Client: The target is a Ner winged helix-turn-helix DNA-binding domain-containing protein from a BD1-7 clade bacterium.

Target sequence: MSKLETTHSPAEDWHPEDIKAEIRKRCGSVAALAQANGYEKPRTFLNVLRMKYPKVEAIIADAIGVPAAEIWPSRYQDPIKIRPLNHRSVA

Starting minibinder: SRFRQLVFEHLAVFLAFVARFAGRRLRRVLRRYRRLLRRKVRGELSDDEDDELDDLAFRISQAVERAERRHPRAFRRYAEYYRVFRNMPYDLQ

In silico complex, binder last:
Amino acid sequence: MSKLETTHSPAEDWHPEDIKAEIRKRCGSVAALAQANGYEKPRTFLNVLRMKYPKVEAIIADAIGVPAAEIWPSRYQDPIKIRPLNHRSVA
Amino acid sequence: SRFRQLVFEHLAVFLAFVARFAGRRLRRVLRRYRRLLRRKVRGELSDDEDDELDDLAFRISQAVERAERRHPRAFRRYAEYYRVFRNMPYDLQ
């Protein structure tokens, strides 16, 4: 039986296709949202699904009606885990 | 902080690695990115410069994706450094 939750694991970002679907439902297309916000092409908005861009993340979040930190928890709430260089990897 | 130090250490390694695949134009992008990033850490960026920093990060990421397709073994060795670059937190203060 499938679950109705959009997030299934701790600190998981929304799937890019789910983000695009919400944009389409609310704005018609990613291109339309981009143009409404002064971006002639949607490329930046599409790249934000893979790459950090806080200004555009805020625009997408406002359009969807969900805080950006809920769409991309990994970008806002939890610091990335980083292994120390040299000391730990050498030993 | 210790976290901030780790981020800067990984970025230094990553940017040096990316420079190996860089032509003149990308090297200028990398240099400008490093300058703006240092100023962001000090809290010295204008809103326009902060937008420029994000645009430079996208340009670097796009160039990295193209180079990864051409040099997959080298990029697998550096995948952790790329992950840190892509996912570093917005507030590095």

Consultant: All structures and binding outcomes here are computed predictions, so experiments might show something different.

Client: Is the Ser61 to Glu variant a poorer binder than the starting design?

Consultant: Yes, it is predicted to be poorer. The binder's Ser61, in helix 3, rests against target Met51, and with Glu there is no reliable binding pose. A longer, charged side chain probably suits that hydrophobic neighbor badly. The starting design remains the incumbent, our best so far.

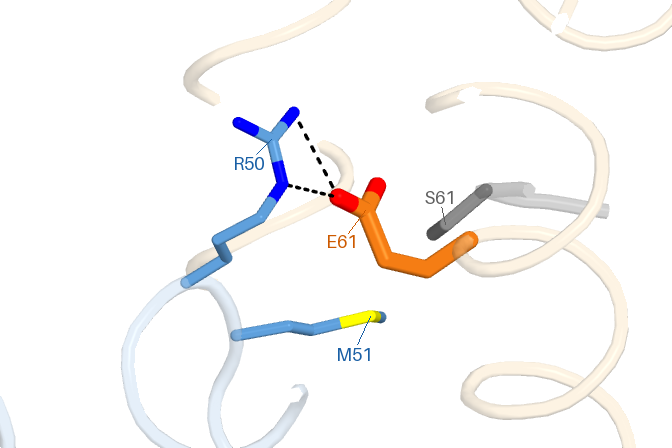
Ser61 to Glu near target Arg50 and Met51, with the old side chain gray, the new one orange and target residues blue. Here and below, any dashes link polar atoms that lie close in one sampled model; the text goes by what most predictions agree on, which may be fewer bonds.

Client: Quick check on His10 to Phe, Pro89 to Gln and Tyr90 to Trp: gain, loss or wash?

Consultant: A predicted loss, with no dependable pose. His10 touches target Ile82 and Leu85 and hydrogen-bonds to the Arg83 backbone, which a Phe side chain cannot do. Tyr90 hydrogen-bonds to target Glu57, and Trp lacks its hydroxyl. Pro89 has no steady contact, but any of the three could contribute.

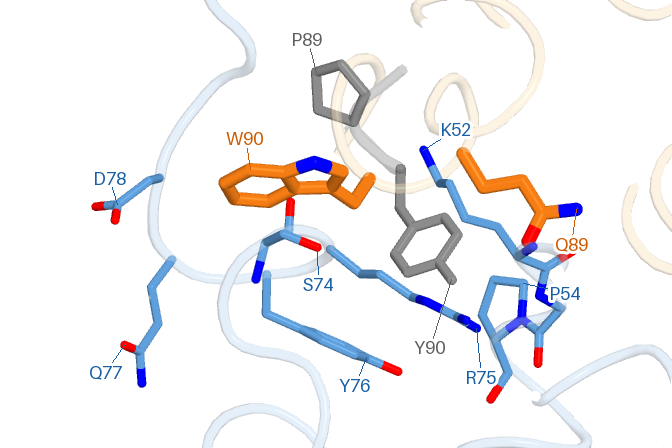
Tyr90 to Trp and Pro89 to Gln, overlaid on the earlier pose near target Lys52, Pro54 and Tyr76.

Client: What's the verdict on Glu9 to Gln, Asp54 to Gly and Tyr90 to Ile?

Consultant: Unfavorable: weaker predicted binding, and an uncertain pose. Glu9 only grazes target Leu85, whereas Asp54 lies against target Tyr53, and Tyr90 against target Lys52, Pro54, Glu57 and Tyr76. Gly may loosen helix 3, and Ile gives up the aromatic ring, though their effects are not separated.

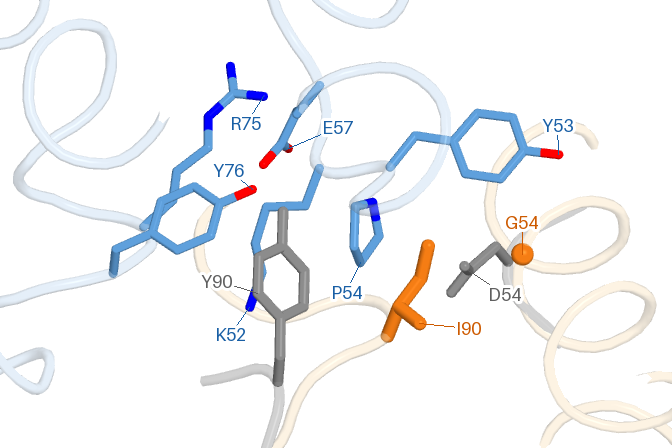
Tyr90 to Ile and Asp54 to Gly, overlaid on the earlier pose near target Tyr53, Pro54 and Glu57.

Client: Classify Phe3 to Leu, Leu6 to Gln and Glu80 to Tyr: affinity-enhancing, affinity-reducing or neutral?

Consultant: Strongly affinity-enhancing, as modelled. Glu80 in helix 4 hardly reaches the target, while Tyr80 lies against target Arg83 and hydrogen-bonds to its backbone. In helix 1, positions 3 and 6 give up their packing around target Ile82 and now just brush it.

The pose shifts: the binder's Asp47 gains a backbone hydrogen bond with target Lys55 and its Asp51 engages target Tyr39, while its Asp55 and Phe58 lose contacts with target Tyr53. A tyrosine ring plausibly suits arginine's long side chain, but no single change can take the credit. All three carry forward in the new incumbent.

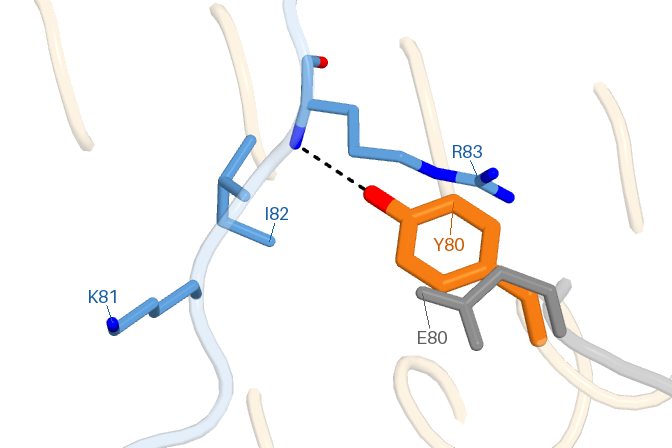
Glu80 to Tyr beside target Lys81, Ile82 and Arg83, with the old binder overlaid on the new pose.

Client: Does binding rise after Phe58 to Tyr?

Consultant: No, it is predicted to fall sharply. Phe58 in helix 3 sits against target Asn47, Arg50 and Met51. Tyr adds a hydrogen bond to Asn47, but the binder moves, losing the links from Asp47 to target Lys55 and from Asp51 to target Tyr39. Accommodating the hydroxyl seems to cost more than it earns.

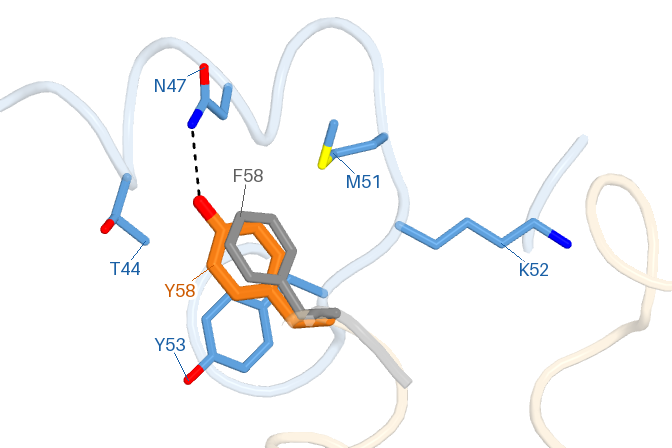
Phe58 to Tyr among target Thr44, Asn47, Met51 and Tyr53, with the old binder overlaid on the new pose.

Client: Before I order Asp51 to Tyr, does it hurt binding?

Consultant: Yes, predicted binding suffers badly, and no clear pose emerges. Asp51 in helix 3 hydrogen-bonds to target Tyr39 and Tyr53 and forms a salt bridge with target Lys55. Tyr removes the charge and is probably too bulky for this polar cluster.

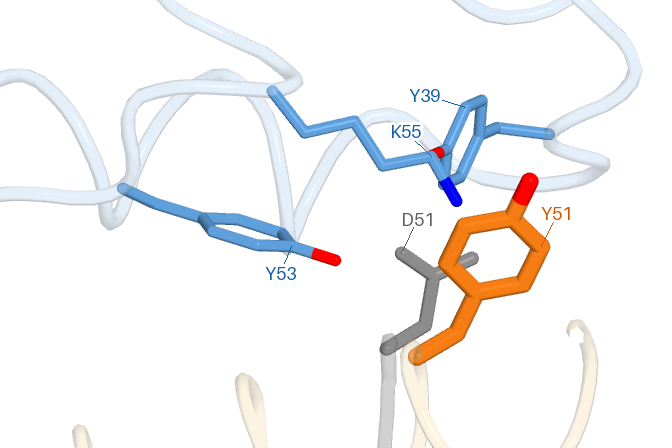
Asp51 to Tyr, overlaid on the earlier pose near target Tyr39, Tyr53 and Lys55.

Client: Is the Asp47 to Glu variant a poorer binder than the incumbent?

Consultant: Yes, far poorer in the prediction. Asp47 has a backbone hydrogen bond with target Lys55, while Glu holds no steady contact. The pose shifts, also breaking the salt bridge from binder Asp55 to target Arg43. Since the charge is unchanged, side-chain length or local backbone geometry probably matters.

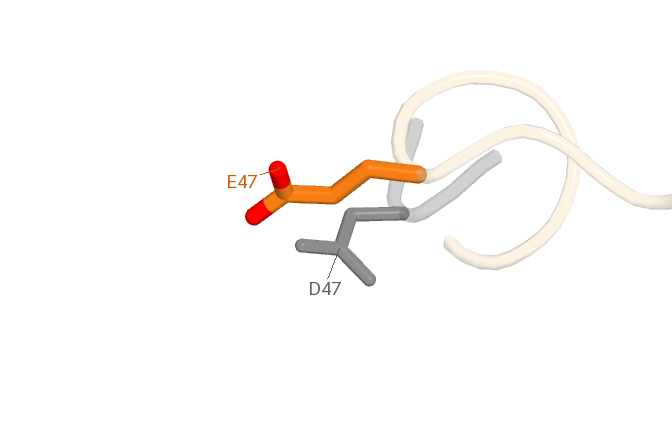
Asp47 to Glu, with the old binder overlaid on the new pose and no target residue close enough to draw.

Client: Gain, loss or wash for Gln6 to Val, Arg86 to Val and Asn87 to Met?

Consultant: A large computed loss, without a trustworthy pose. Gln6 only skims the target, but Arg86 hydrogen-bonds to the backbone of target Arg50 and touches Met51, and Asn87 meets target Ile80. Val lacks arginine's reach and hydrogen-bond donors, which is one possible cause.

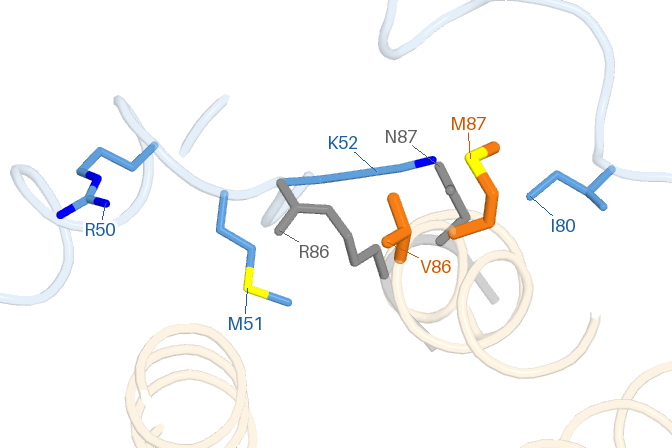
Arg86 to Val and Asn87 to Met, overlaid on the earlier pose near target Arg50, Met51 and Ile80.

Client: What's the binding verdict on His10 to Asn, Ala57 to Lys and Phe58 to Tyr?

Consultant: Unfavorable: much weaker predicted binding, with the placement unresolved. Asn removes the ring that meets target Ile82 and Leu85, and Lys puts a charge near target Met51. Tyr58 already fares badly alone, so this step says little about the other two.

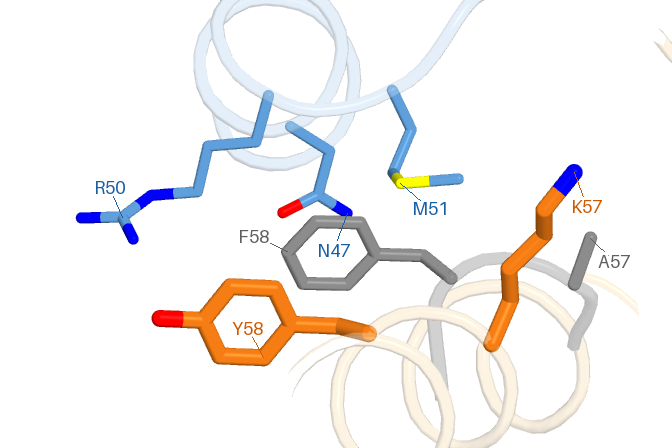
Phe58 to Tyr and Ala57 to Lys near target Asn47, Arg50 and Met51.

Client: How would you classify Glu9 to Met, Phe58 to Trp and Tyr80 to Trp?

Consultant: Strongly affinity-reducing by prediction, with no settled pose. Glu9 is peripheral, but Phe58 fits against target Asn47, Arg50 and Met51, and Tyr80 against target Arg83. The larger Trp might fit poorly at either site, and the result cannot tell us which.

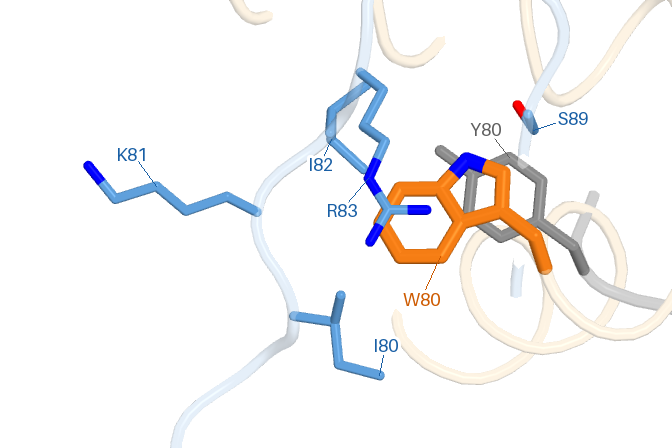
Tyr80 to Trp near target Ile80, Lys81, Ile82 and Arg83.

Client: Determine whether binding rises after Ala57 to Val, Tyr81 to Leu and Tyr90 to Ile.

Consultant: No, modelled binding falls steeply, and the pose is uncertain. Tyr81 contacts target Leu85, and Tyr90 lies along target Lys52, Tyr53 and Pro54. Losing those rings may reduce packing, while Val adds branching near target Met51 and is less comfortable in a helix than Ala.

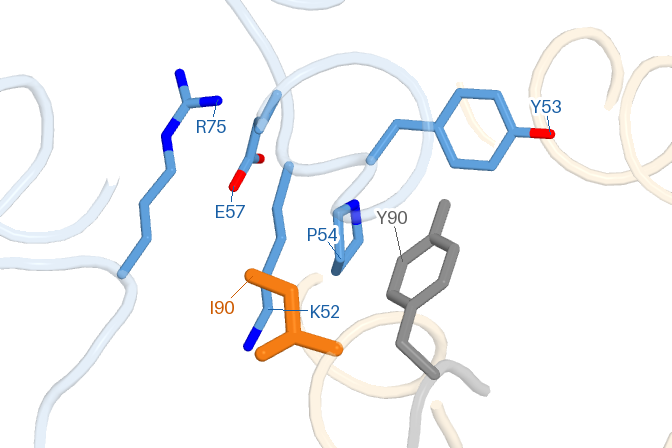
Tyr90 to Ile, overlaid on the earlier pose near target Lys52, Tyr53 and Pro54.

Client: Before Ala57 to Tyr goes on the order sheet, does it hurt?

Consultant: Yes, binding is expected to suffer greatly. Ala57 in helix 3 just reaches target Met51, and the Tyr variant finds no convincing pose. Light contact need not mean spare room, and a large ring probably crowds the interface here.

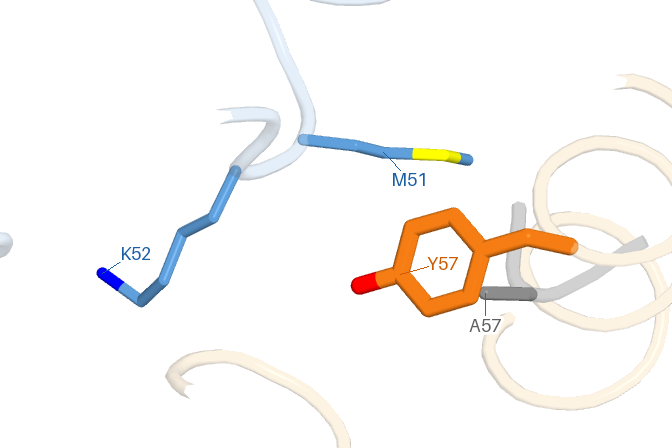
Ala57 to Tyr beside target Met51 and Lys52.

Client: Does Asp54 to Asn make a poorer binder than the incumbent?

Consultant: No, it is predicted to make a better one. Both side chains rest against target Tyr53, so the contacts don't explain the gain. Asn keeps the size but drops the charge, which may be easier to bury against a ring, or may ease repulsion in this acidic stretch of helix 3. Asn54 carries forward in the new incumbent.

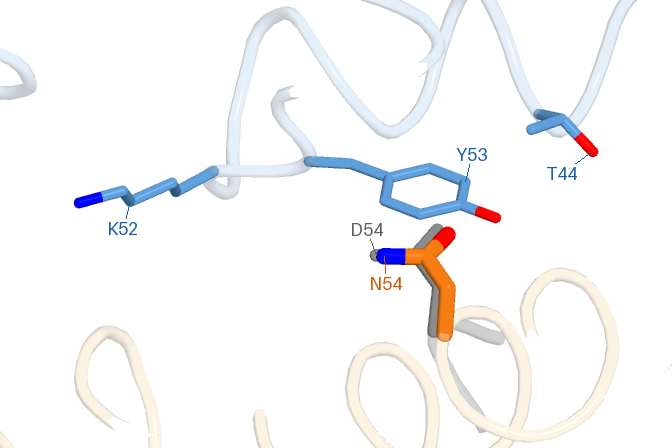
Asp54 to Asn near target Thr44, Lys52 and Tyr53.

Client: Quick check on Glu65 to Pro, Phe85 to Asp and Tyr90 to Ala: gain, loss or wash?

Consultant: A predicted loss. Pro65 forfeits the salt bridge to target Arg50 and may distort helix 3. Position 85 trades packing against target Met51 for a backbone hydrogen bond with Lys52. In the shifted pose, Ala90 keeps target Pro54 and reaches Arg75 and Tyr76, but leaves Lys52 and Tyr53. The new contacts apparently fail to compensate.

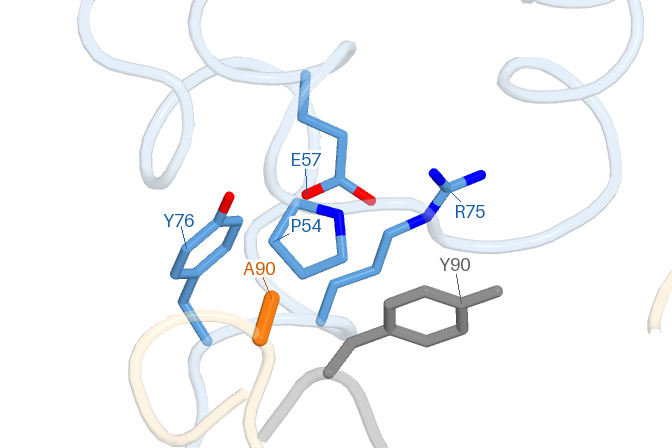
Tyr90 to Ala near target Pro54, Arg75 and Tyr76, with the old binder overlaid on the new pose.

Client: What's the verdict on Glu65 to Arg?

Consultant: Unfavorable: weaker computed binding. The salt bridge with target Arg50 becomes a close pairing of positive charges, and the binder's Arg86 loses its hold on target Arg50 and Met51. This suggests that position 65 needs its negative charge.

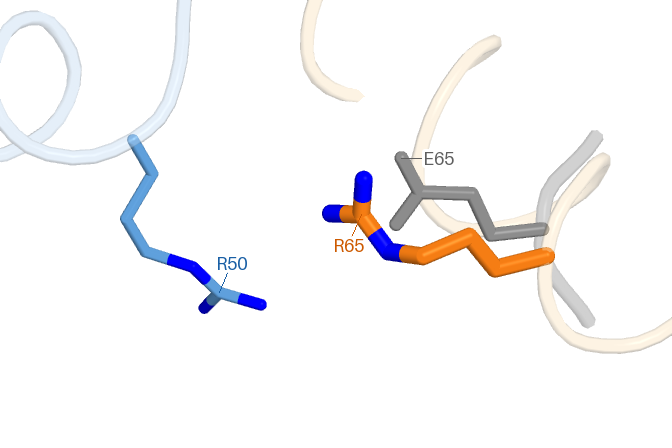
Glu65 to Arg beside target Arg50.

Client: Classify the variant with Ala57 to Lys, Phe58 to Tyr and Asp91 to Tyr.

Consultant: Strongly affinity-reducing, as predicted. Lys57 leans on target Met51, and Tyr58 loses contact with target Arg50. Position 91 swaps a salt bridge to target Lys52 for contacts with Pro79, Ile80 and Ile82. The binder moves, and its Asp47, Asp51 and Arg86 lose hydrogen bonds. Tyr58 could account for much of the loss, given its effect alone.

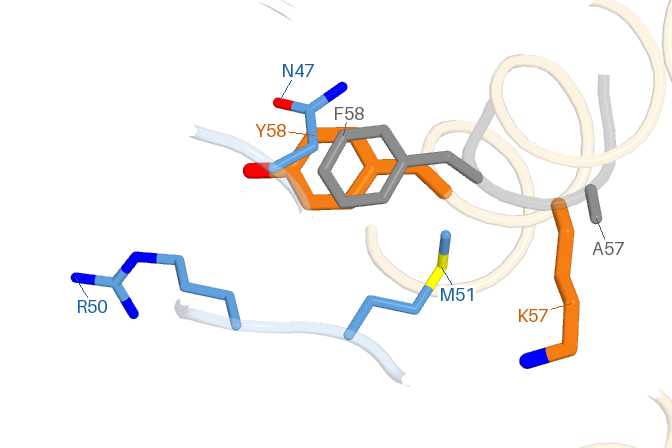
Phe58 to Tyr and Ala57 to Lys beside target Asn47, Arg50 and Met51.

Client: Does binding rise after Arg86 to Tyr?

Consultant: No, it falls in the prediction. Tyr still touches target Met51 but drops the hydrogen bond to the Arg50 backbone, and the salt bridge from binder Asp91 to target Lys52 also goes. Packing alone seems insufficient at this helix 4 position.

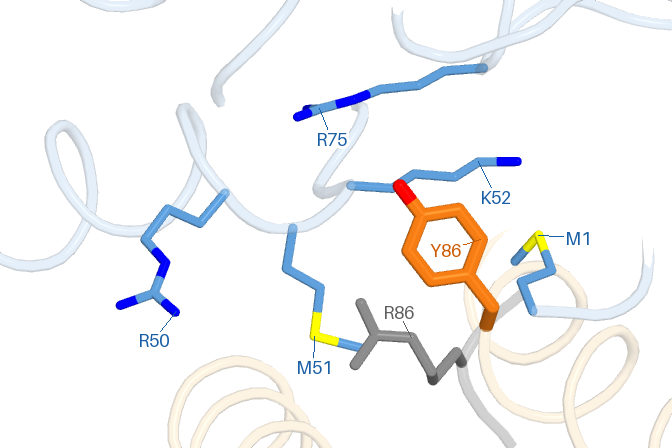
Arg86 to Tyr near target Arg50, Met51 and Lys52.

Client: Before I order Ala57 to Val, Asn87 to Ser and Met88 to Lys, do they hurt binding?

Consultant: Yes, predicted binding suffers. Val57 packs against target Met51 and Ser87 gains a backbone hydrogen bond with target Lys52, but Asn87's contact with target Ile80 and Met88's with target Ile82 disappear. The pose shifts, and the binder's Val7 and Tyr90 lose packing too. Uncovering those hydrophobic isoleucines is a plausible cost.

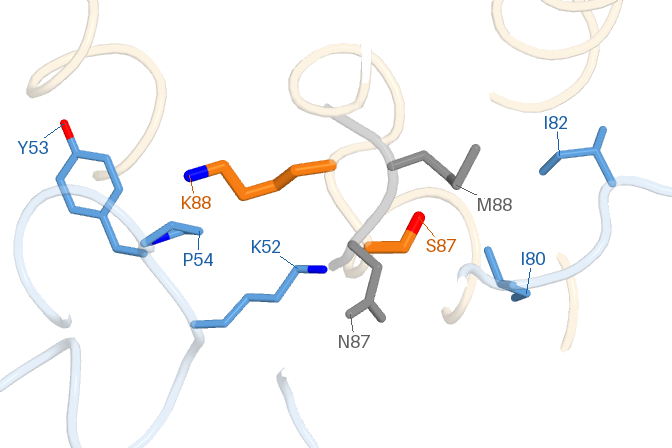
Met88 to Lys and Asn87 to Ser near target Lys52, Tyr53, Ile80 and Ile82.

Client: Is the variant with Asp51 to Asn, Ala79 to Arg and Met88 to Tyr poorer than the incumbent?

Consultant: Yes, it is modelled as a poorer binder. Asn51 hydrogen-bonds to target Tyr39, Tyr53 and Lys55 but cannot form the salt bridge. Tyr88 loses contact with target Ile82, and position 79 has no steady contact before or after. Either the lost charge or the lost packing could matter.

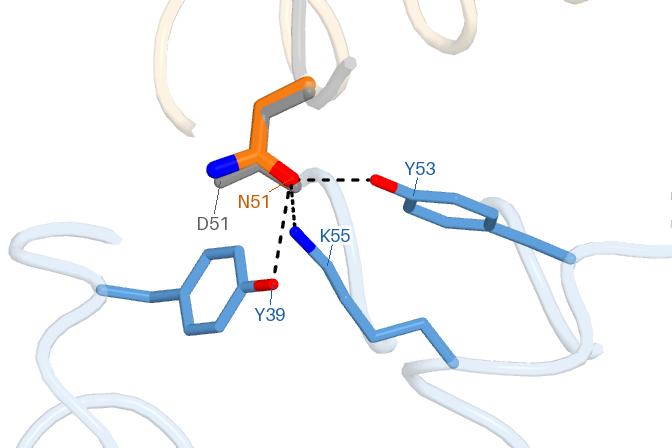
Asp51 to Asn among target Tyr39, Tyr53 and Lys55.

Client: Which design comes out best overall?

Consultant: The one carrying Phe3 to Leu, Leu6 to Gln, Asp54 to Asn and Glu80 to Tyr. It is predicted to bind far better than the start, with a confidently modelled interface.

Final sequence: SRLRQQVFEHLAVFLAFVARFAGRRLRRVLRRYRRLLRRKVRGELSDDEDDELNDLAFRISQAVERAERRHPRAFRRYAYYYRVFRNMPYDLQ

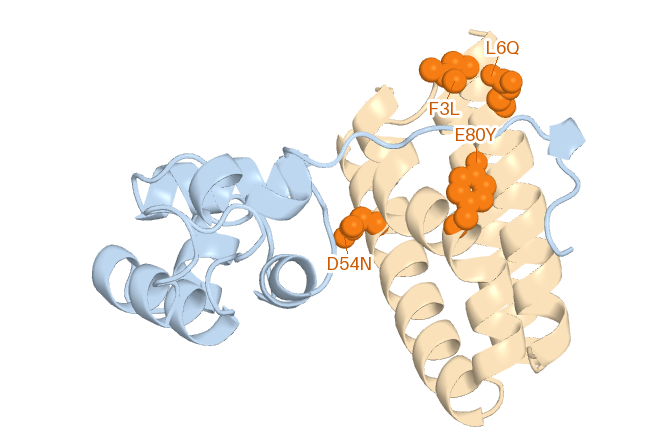
The final complex, with the target pale blue, the binder pale orange and side chains that differ from the start as orange spheres.

Client: So what does this target want from a binder?

Consultant: The predictions favor acidic side chains facing its positive ones: binder Asp51, Asp55, Glu65 and Asp91 pair with target Lys55, Arg43, Arg50 and Lys52, respectively. Helix 3 also does best with the short Asp at 47, neutral Asn at 54 against target Tyr53, and small Ala at 57 and plain Phe at 58 beside target Met51.

In helix 4, the favored design has Arg86 reaching the target's Arg50 backbone, Tyr80 against target Arg83, and Tyr90 along target Lys52 to Pro54. The binder's Val7, His10, Val84 and Met88 cover target Ile82 with largely nonpolar contacts. Support for the tyrosines and this patch is less direct, since it comes from contacts and combined changes.

The predictions argue against bulky rings at 51 or 57, a hydroxyl at 58, a longer acid at 47, a positive charge at 65 and Tyr at 86. They favor preserving the existing network over adding a contact that displaces it.